# A minibinder against a Hyphomicrobiales ferredoxin

Target ferredoxin: MAKFTLETRDGARQDIAGKNGVSLMKLIRRAGVEELVAQCGGSCACATCHVYLTLPQGIEMASSGPGESRMLATASHRKFNSRLACQIRFDDILDGMEIRIAPEDATGF

Starting binder, 70 residues: NNLELKGVEIFSDKIIFILKDKKYIYRVTFLYDEKGRLMEIIVIKDARTRRFLGFLIFENGRLIEAEFVQ

Co-folded model of the target and the binder:
């Protein structure tokens, strides 16, 4: 069964079962992780689903689209592996990937 | 409707303002993109519930994109 590992801000880790075609944002929210706010429903507009993504060895993913990249540019804690969880659809090829929820926005927004 | 400055964060590549009135809280980001265009990105939340309501994007002072939750 394909799954990914989520690390919350306090360092706690849990495995979440993947569902092909479902966004990581929805899978994380459905697992009861309220720390990922994700209020914009995947419109790529709010950066509240900001995560750090570590892909399984040898796996590649398409780079961020311009809308996602623009929103990530506004983020307080952007890193080289920043993504918006609403923009990533789970697929079995992503089995074993790791997701860490980014720190809260430095502005408190 | 009184617009109140709630915060400012300055980075090497962007400036972020947090503004609030009675109805809304705004996160306003100014940055230059890789082509040197001045971008202003405004995210709007309900001031009471903090629910995301929408965003506006300006490029060189011109509104180029807007979206609001239905």
């Amino acid at each position: 069964m394909a799954k990914f590992t989520l690390e919350t801000r306090d360092g706690a880790r849990q495995d979440i079962a993947g569902k092909n075609g479902v966004s990581l944002m929805k899978l994380i929210r459905r697992a009861g992780v309220e720390e990922l706010v994700a209020q914009c429903g995947g419109s790529c507009a709010c950066a509240t689903c900001h995560v750090y993504l570590t892909l399984p060895q040898g796996i590649e993913m398409a780079s961020s689209g311009p809308g996602e990249s623009r929103m990530l540019a506004t983020a307080s804690h952007r890193k080289f592996n920043s993504r918006l969880a609403c923009q990533i659809r789970f697929d079995d090829i992503l089995d074993g990937m790791e997701i860490r929820i980014a720190p809260e926005d430095a502005t408190g927004f | 409707n009184n617009l109140e400055l709630k915060g400012v964060e300055i980075f090497s590549d962007k400036i972020i303002f947090i503004l609030k009135d009675k109805k809304y809280i705004y996160r306003v980001t100014f940055l230059y993109d890789e082509k040197g265009r001045l971008m202003e990105i405004i995210v709007i939340k309900d001031a009471r519930t903090r629910r995301f309501l929408g965003f506006l994007i300006f490029e060189n002072g011109r509104l180029i994109e807007a979206e609001f939750v239905q």

The site on the target comprises a helix bearing Arg70, Met71, Ala73 and Thr74, the loop just after it, a cysteine-rich loop around Ala45, and a tail ending in Phe109. The binder meets it mainly with side chains from its strands.

All structures and binding effects described here are computed, and none is measured. Each variant changes residues of the binder and is compared with the incumbent, the best design so far, from which it is made.

## Along the target helix

What happens when Leu31, on strand 3, changes to Ala?

Result: Predicted binding is weaker. Leu31 rests against the target's Ala73, whereas alanine makes no lasting contact, probably because its methyl group is too short to reach.

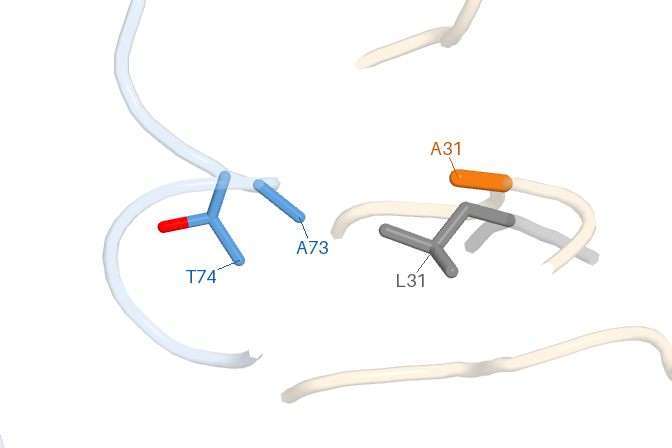
Leu31 to Ala beside target Ala73 and Thr74, with the old side chain gray, the new one orange and target residues blue. In every panel, a dashed line is a polar contact in that particular model; the text counts only contacts that most of the models share.

What about combining Lys14 to Met, Ile25 to Phe, Arg27 to Ser and Leu31 to Met, on strands 2 and 3?

Result: The set is computed to be highly unfavorable, and the variant cannot be placed reliably on the target. In the incumbent, Lys14 and Arg27 hydrogen-bond to the target's backbone around the end of the helix, and Arg27 forms a salt bridge with target Asp105. Ile25 and Leu31 touch target Phe109 and Ala73, respectively. Losing the polar links may be costly, but no single change can be blamed.

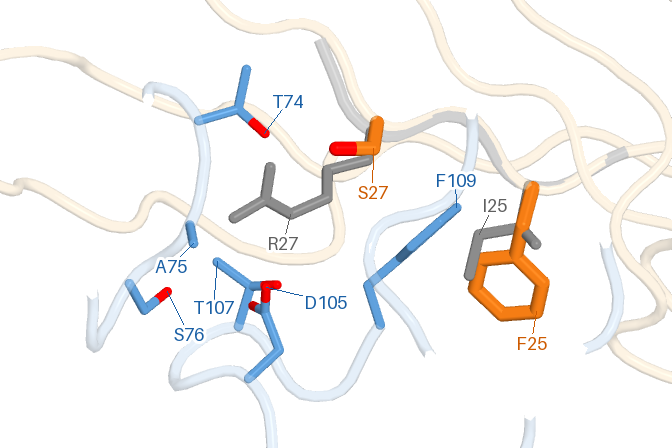
Arg27 to Ser and Ile25 to Phe, overlaid on the earlier pose, near target Thr74, Asp105 and Phe109.

How does Lys14 to Ile fare alone?

Result: This variant is expected to be a much weaker binder. Lys14 hydrogen-bonds to the backbone of target Ala73 and Ala75 and leans on Thr74; with isoleucine, no dependable binding mode emerges. A helix end exposes carbonyl oxygens, which likely suit lysine's amino group better than a hydrocarbon.

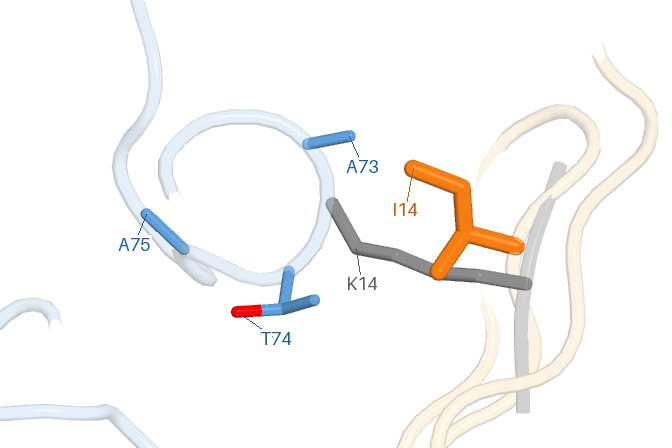
Lys14 to Ile beside target Ala73, Thr74 and Ala75.

What does Ile41 to Val do on strand 4?

Result: Predicted binding is stronger, and Val41 is carried forward. Isoleucine touches target Arg70, Met71 and Thr74, while valine keeps only Met71 and Thr74. The binder's Arg27 also loses its hydrogen bond to the side chain of target Thr74. The smaller residue may fit more easily against the helix, though the contacts alone do not explain the gain.

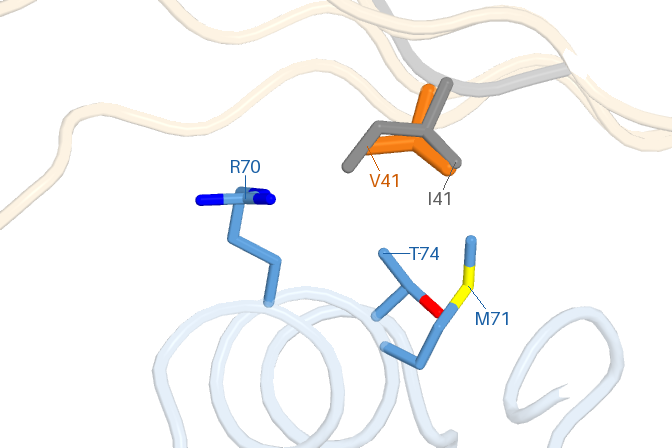
Ile41 to Val with target Arg70, Met71 and Thr74.

And if Leu31 changes to Phe?

Result: The change is computed to be favorable and joins the incumbent. Both residues contact target Ala73. Taken with the alanine variant, this suggests that a broad nonpolar side chain covers that small helix residue better.

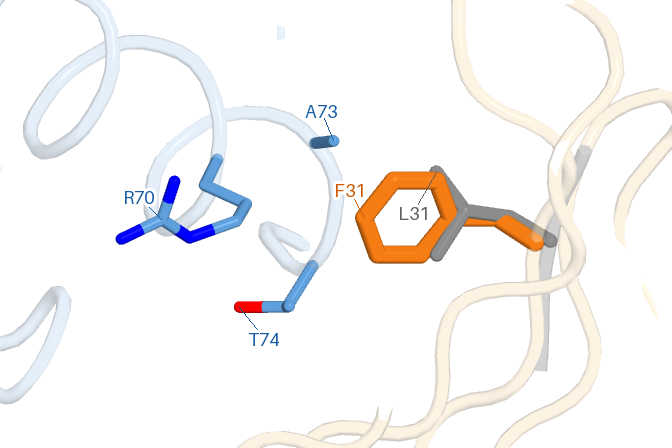
Leu31 to Phe near target Arg70, Ala73 and Thr74.

## Around the target tail

What is the effect of Lys45 to Asn, on strand 4?

Result: Predicted binding is far weaker. In the incumbent, Lys45 lies against target Phe109 and hydrogen-bonds to its backbone and to target Gln39. The variant's placement is uncertain. Short, neutral asparagine probably cannot replace lysine's reach or its charge near the target's C-terminus.

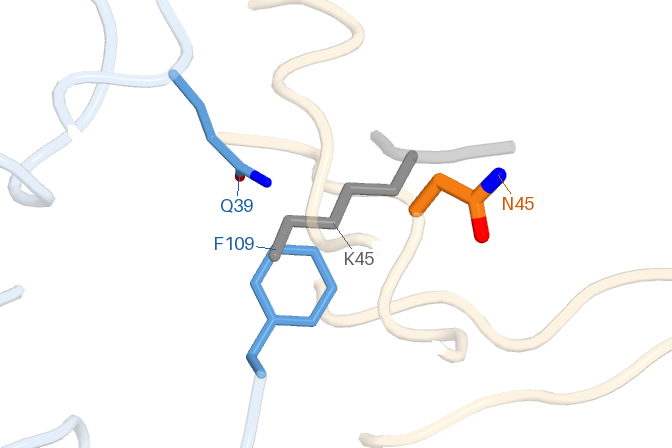
Lys45 to Asn, overlaid on the earlier pose, with target Gln39 and Phe109.

How does the design respond to Ile16 to Ser, on strand 2?

Result: It is expected to be a much weaker binder. Isoleucine sits against target Thr107, which serine only grazes. Elsewhere, the binder's Arg27 shifts its hydrogen bond from the backbone of target Thr74 to the side chain, and the backbone of binder Arg50 gains one to target Gln39. These apparently do not make up for the lost nonpolar contact.

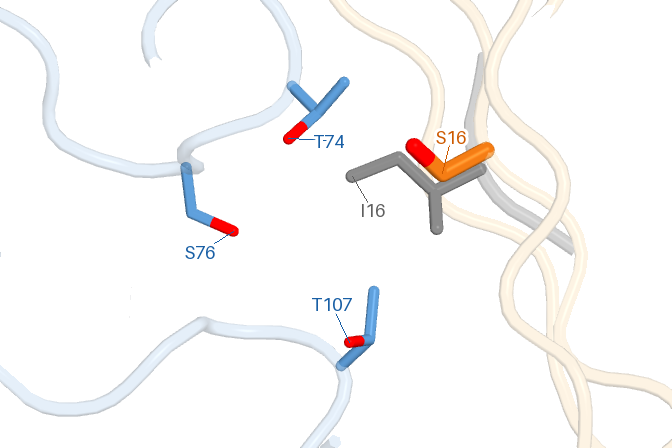
Ile16 to Ser near target Thr74, Ser76 and Thr107.

## Across the cysteine loop, helix and tail

What comes of Glu9 to Gln, Phe55 to Leu, Ile57 to Phe and Glu67 to Asp together, on strands 1, 5 and 6?

Result: The combination is computed to be very unfavorable, with no trustworthy model of the complex. In the incumbent, Glu9 meets target Thr107, Phe55 spans target Ala45 and Met71, Ile57 meets target Arg70, and Glu67 brushes target Ser43. This variant cannot separate their roles.

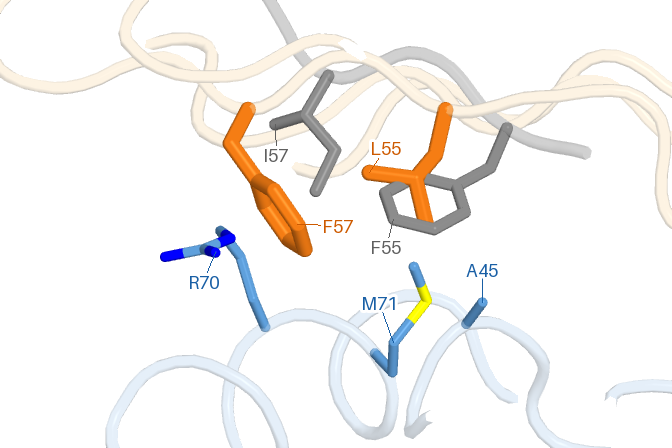
Phe55 to Leu and Ile57 to Phe, overlaid on the earlier pose, with target Ala45, Arg70 and Met71.

What does Phe55 to Leu do by itself?

Result: Predicted binding is much weaker, and the binder's position is again unresolved. The ring on strand 5 bridges Ala45 in the target's cysteine loop and Met71 in its helix, a gap that leucine may fill poorly. This change could be enough to account for the previous loss, although that does not show the others to be harmless.

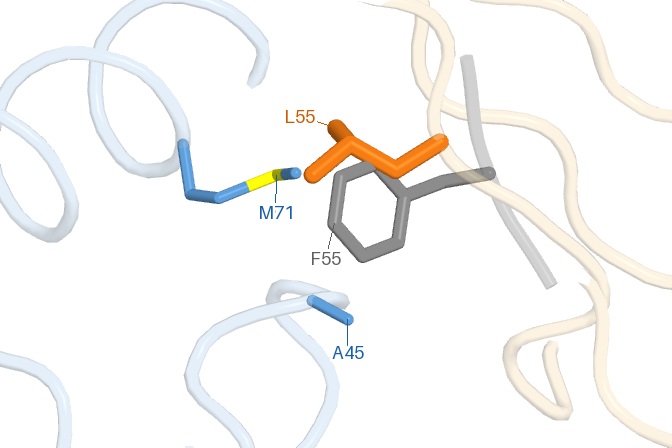
Phe55 to Leu, overlaid on the earlier pose, with target Ala45 and Met71.

What if Ile16 changes to Glu?

Result: The change is computed to be strongly unfavorable, and the model settles on no reliable arrangement. A charged group replaces the hydrocarbon that meets target Thr107. Along with the serine variant, this suggests a preference for nonpolar packing here, perhaps against threonine's methyl group.

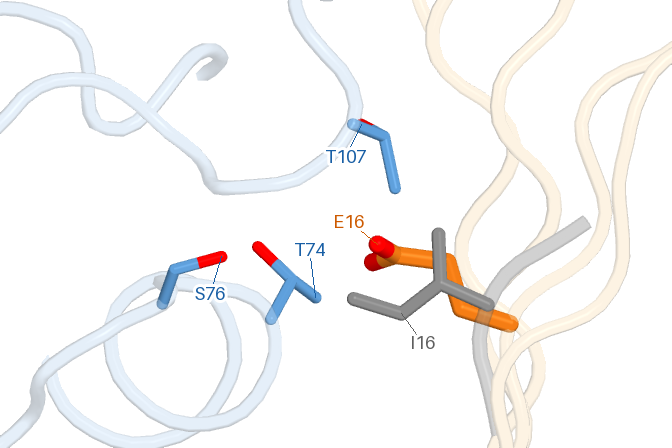
Ile16 to Glu near target Thr74, Ser76 and Thr107.

How does Val43 to Phe, on strand 4, compare?

Result: This variant is expected to be a stronger binder and becomes the incumbent. Valine reaches only target Phe109, while phenylalanine also reaches Cys46, Met71 and Thr74. The ring seems to fill the space where loop, helix and tail meet, outweighing the contact that binder Val41 loses with target Met71.

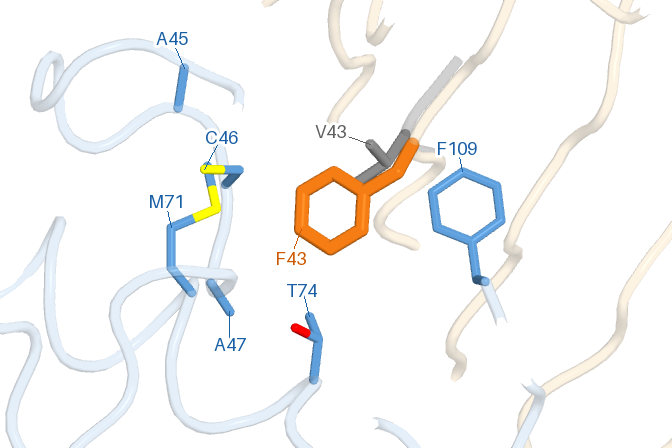
Val43 to Phe among target Cys46, Met71, Thr74 and Phe109.

What about Ile25 to Phe, on strand 3?

Result: Predicted binding is far weaker. Isoleucine lies against target Phe109, but the new ring holds no stable contact with the target, and binder Arg27 loses a hydrogen bond to target Ser76. Unlike position 43, this spot appears ill suited to a ring.

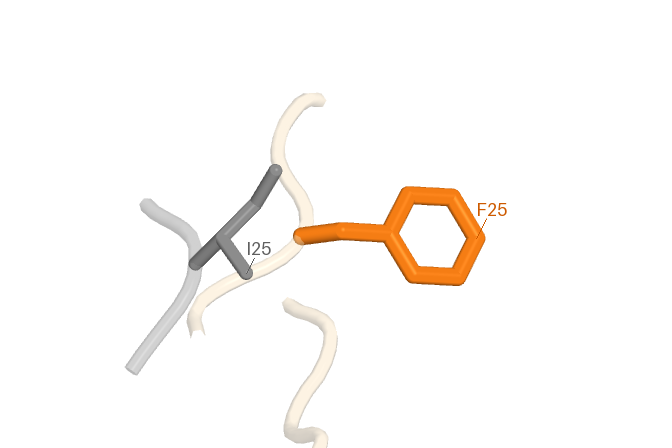
Ile25 to Phe, with the old binder overlaid on the new pose and no target residue close enough to draw.

What follows from Glu67 to Lys, on strand 6?

Result: The charge reversal is computed to be highly unfavorable. Neither residue keeps a steady contact with the target. Elsewhere, binder Glu9 gains a hydrogen bond to target Ser76, and binder Ile16 loses its packing against target Thr107. That loss may matter, but the local contacts offer no explanation.

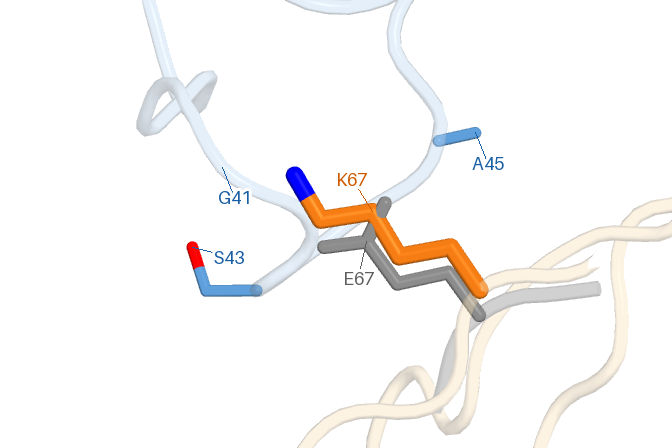
Glu67 to Lys near target Gly41, Ser43 and Ala45.

How do Phe31 to Leu, Val41 to Ile, Phe43 to Ile and Ile57 to Val fare together?

Result: The variant is expected to be a much weaker binder. Leu31 still meets target Ala73, Ile41 adds target Arg70 and Met71, and Val57 rests on Arg70. The backbone of binder Arg50 also gains a hydrogen bond to target Gln39. Ile43, however, keeps only target Phe109 among the ring's partners. Removing all three earlier favorable changes plausibly explains the decline, though their shares are unknown.

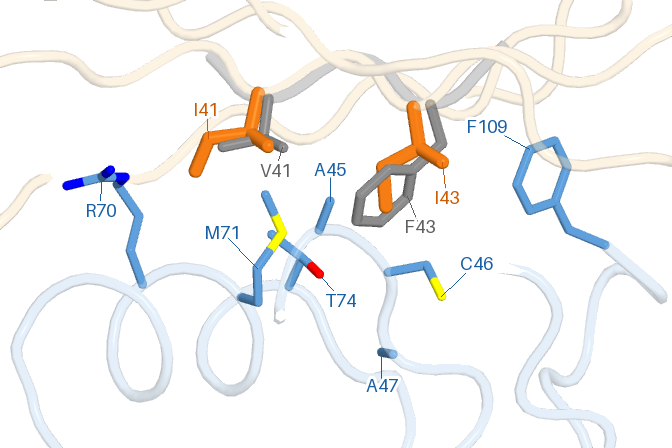
Phe43 to Ile and Val41 to Ile with target Cys46, Arg70, Met71, Thr74 and Phe109.

And Ile18 to Val, Ile25 to Met, Phe31 to Leu and Phe43 to Val?

Result: Predicted binding is far weaker, and the complex cannot be modelled with confidence. In the incumbent, Ile18, Ile25 and Phe43 all contact target Phe109, while Phe31 covers target Ala73. The variant gives up two favorable rings and may also loosen the nonpolar pocket around the tail.

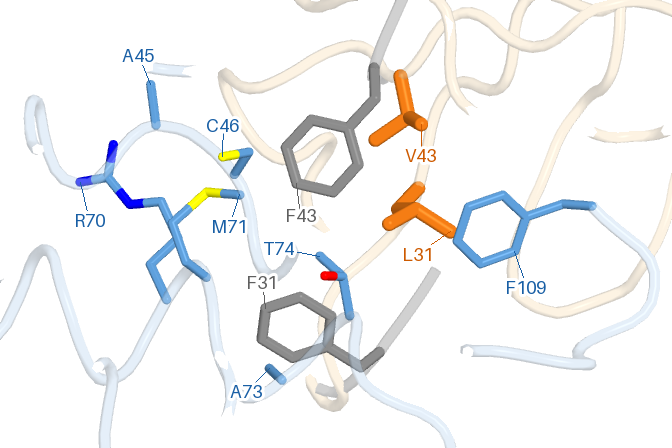
Phe43 to Val and Phe31 to Leu with target Cys46, Met71, Ala73, Thr74 and Phe109.

## The cysteine loop and the interface rim

What happens with Glu9 to Arg, Tyr32 to Arg, Phe55 to His and Glu67 to Lys?

Result: The set is computed to be favorable, and all four changes are kept. His55 retains the packing against target Ala45 and Met71 and adds a hydrogen bond to the Ala45 backbone. Lys67 hydrogen-bonds to the backbone of target Ser43 and touches Ala45. Arg9 only skims target Ala106 and Thr107, position 32 still has no lasting contact, and binder Glu65 loses its salt bridge to target Arg70.

Hydrogen bonds to the loop's backbone are a plausible source of the gain, but no change can be credited individually. Since Lys67 alone is computed to be highly unfavorable, its effect may depend on the accompanying changes.

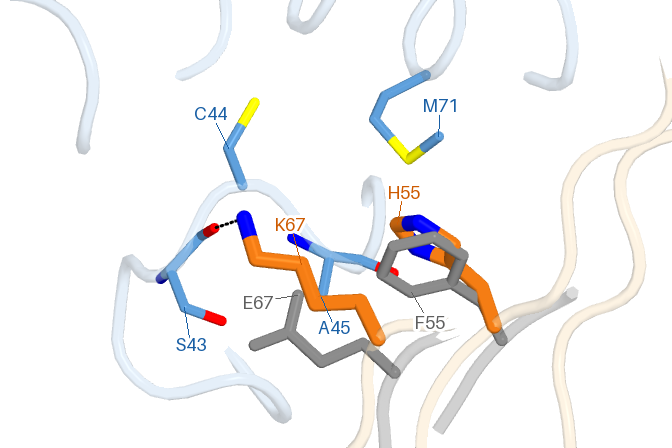
Phe55 to His and Glu67 to Lys with target Ser43, Cys44, Ala45 and Met71.

What does Ile44 to Gln do on strand 4?

Result: Predicted binding is much weaker, with no reliable placement on the target. Ile44 makes only glancing contact with target Phe109, too little to explain the loss. Isoleucine favors strands, so it may instead support the fold between binder Phe43 and Lys45.

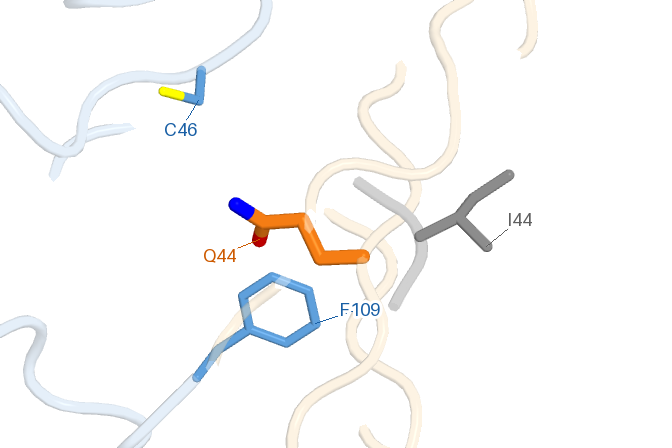
Ile44 to Gln, overlaid on the earlier pose, with target Cys46 and Phe109.

## The whole interface

The best design overall: NNLELKGVRIFSDKIIFILKDKKYIYRVTFFRDEKGRLMEVIFIKDARTRRFLGHLIFENGRLIEAKFVQ

It carries Glu9 to Arg, Leu31 to Phe, Tyr32 to Arg, Ile41 to Val, Val43 to Phe, Phe55 to His and Glu67 to Lys. Its predicted binding is far stronger than that of the starting design, and its interface is modelled with confidence.

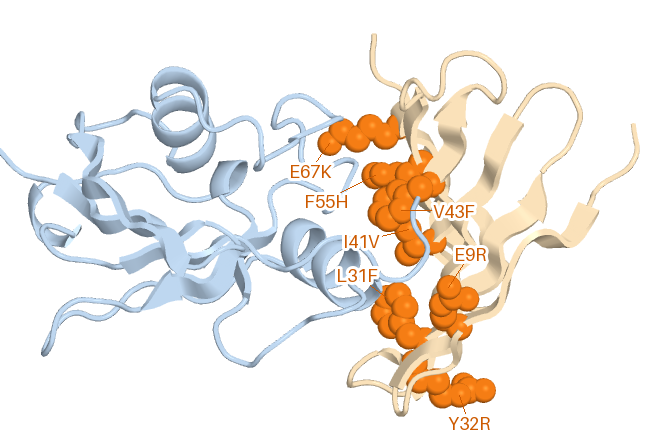
The final complex, with the target pale blue, the binder pale orange and side chains that differ from the start as orange spheres.

The predictions favor a binder with a well-fitted nonpolar center: Phe43 where the target's loop, helix and tail meet, Phe31 and a compact Val41 against the helix, and isoleucines at 16, 18 and 25 against the tail. Around this center, they favor long, positively charged side chains that reach the target's backbone, namely Lys14, Lys45 and probably Arg27, which also pairs with target Asp105. At the cysteine loop they favor a ring at binder position 55, with His55 and Lys67 supported only as part of a combination.

The changes they disfavor are a very small side chain at 31, polar ones at 16 or 44, phenylalanine at 25, leucine at 55, Lys67 introduced alone, and shorter, neutral replacements for Lys14 or Lys45.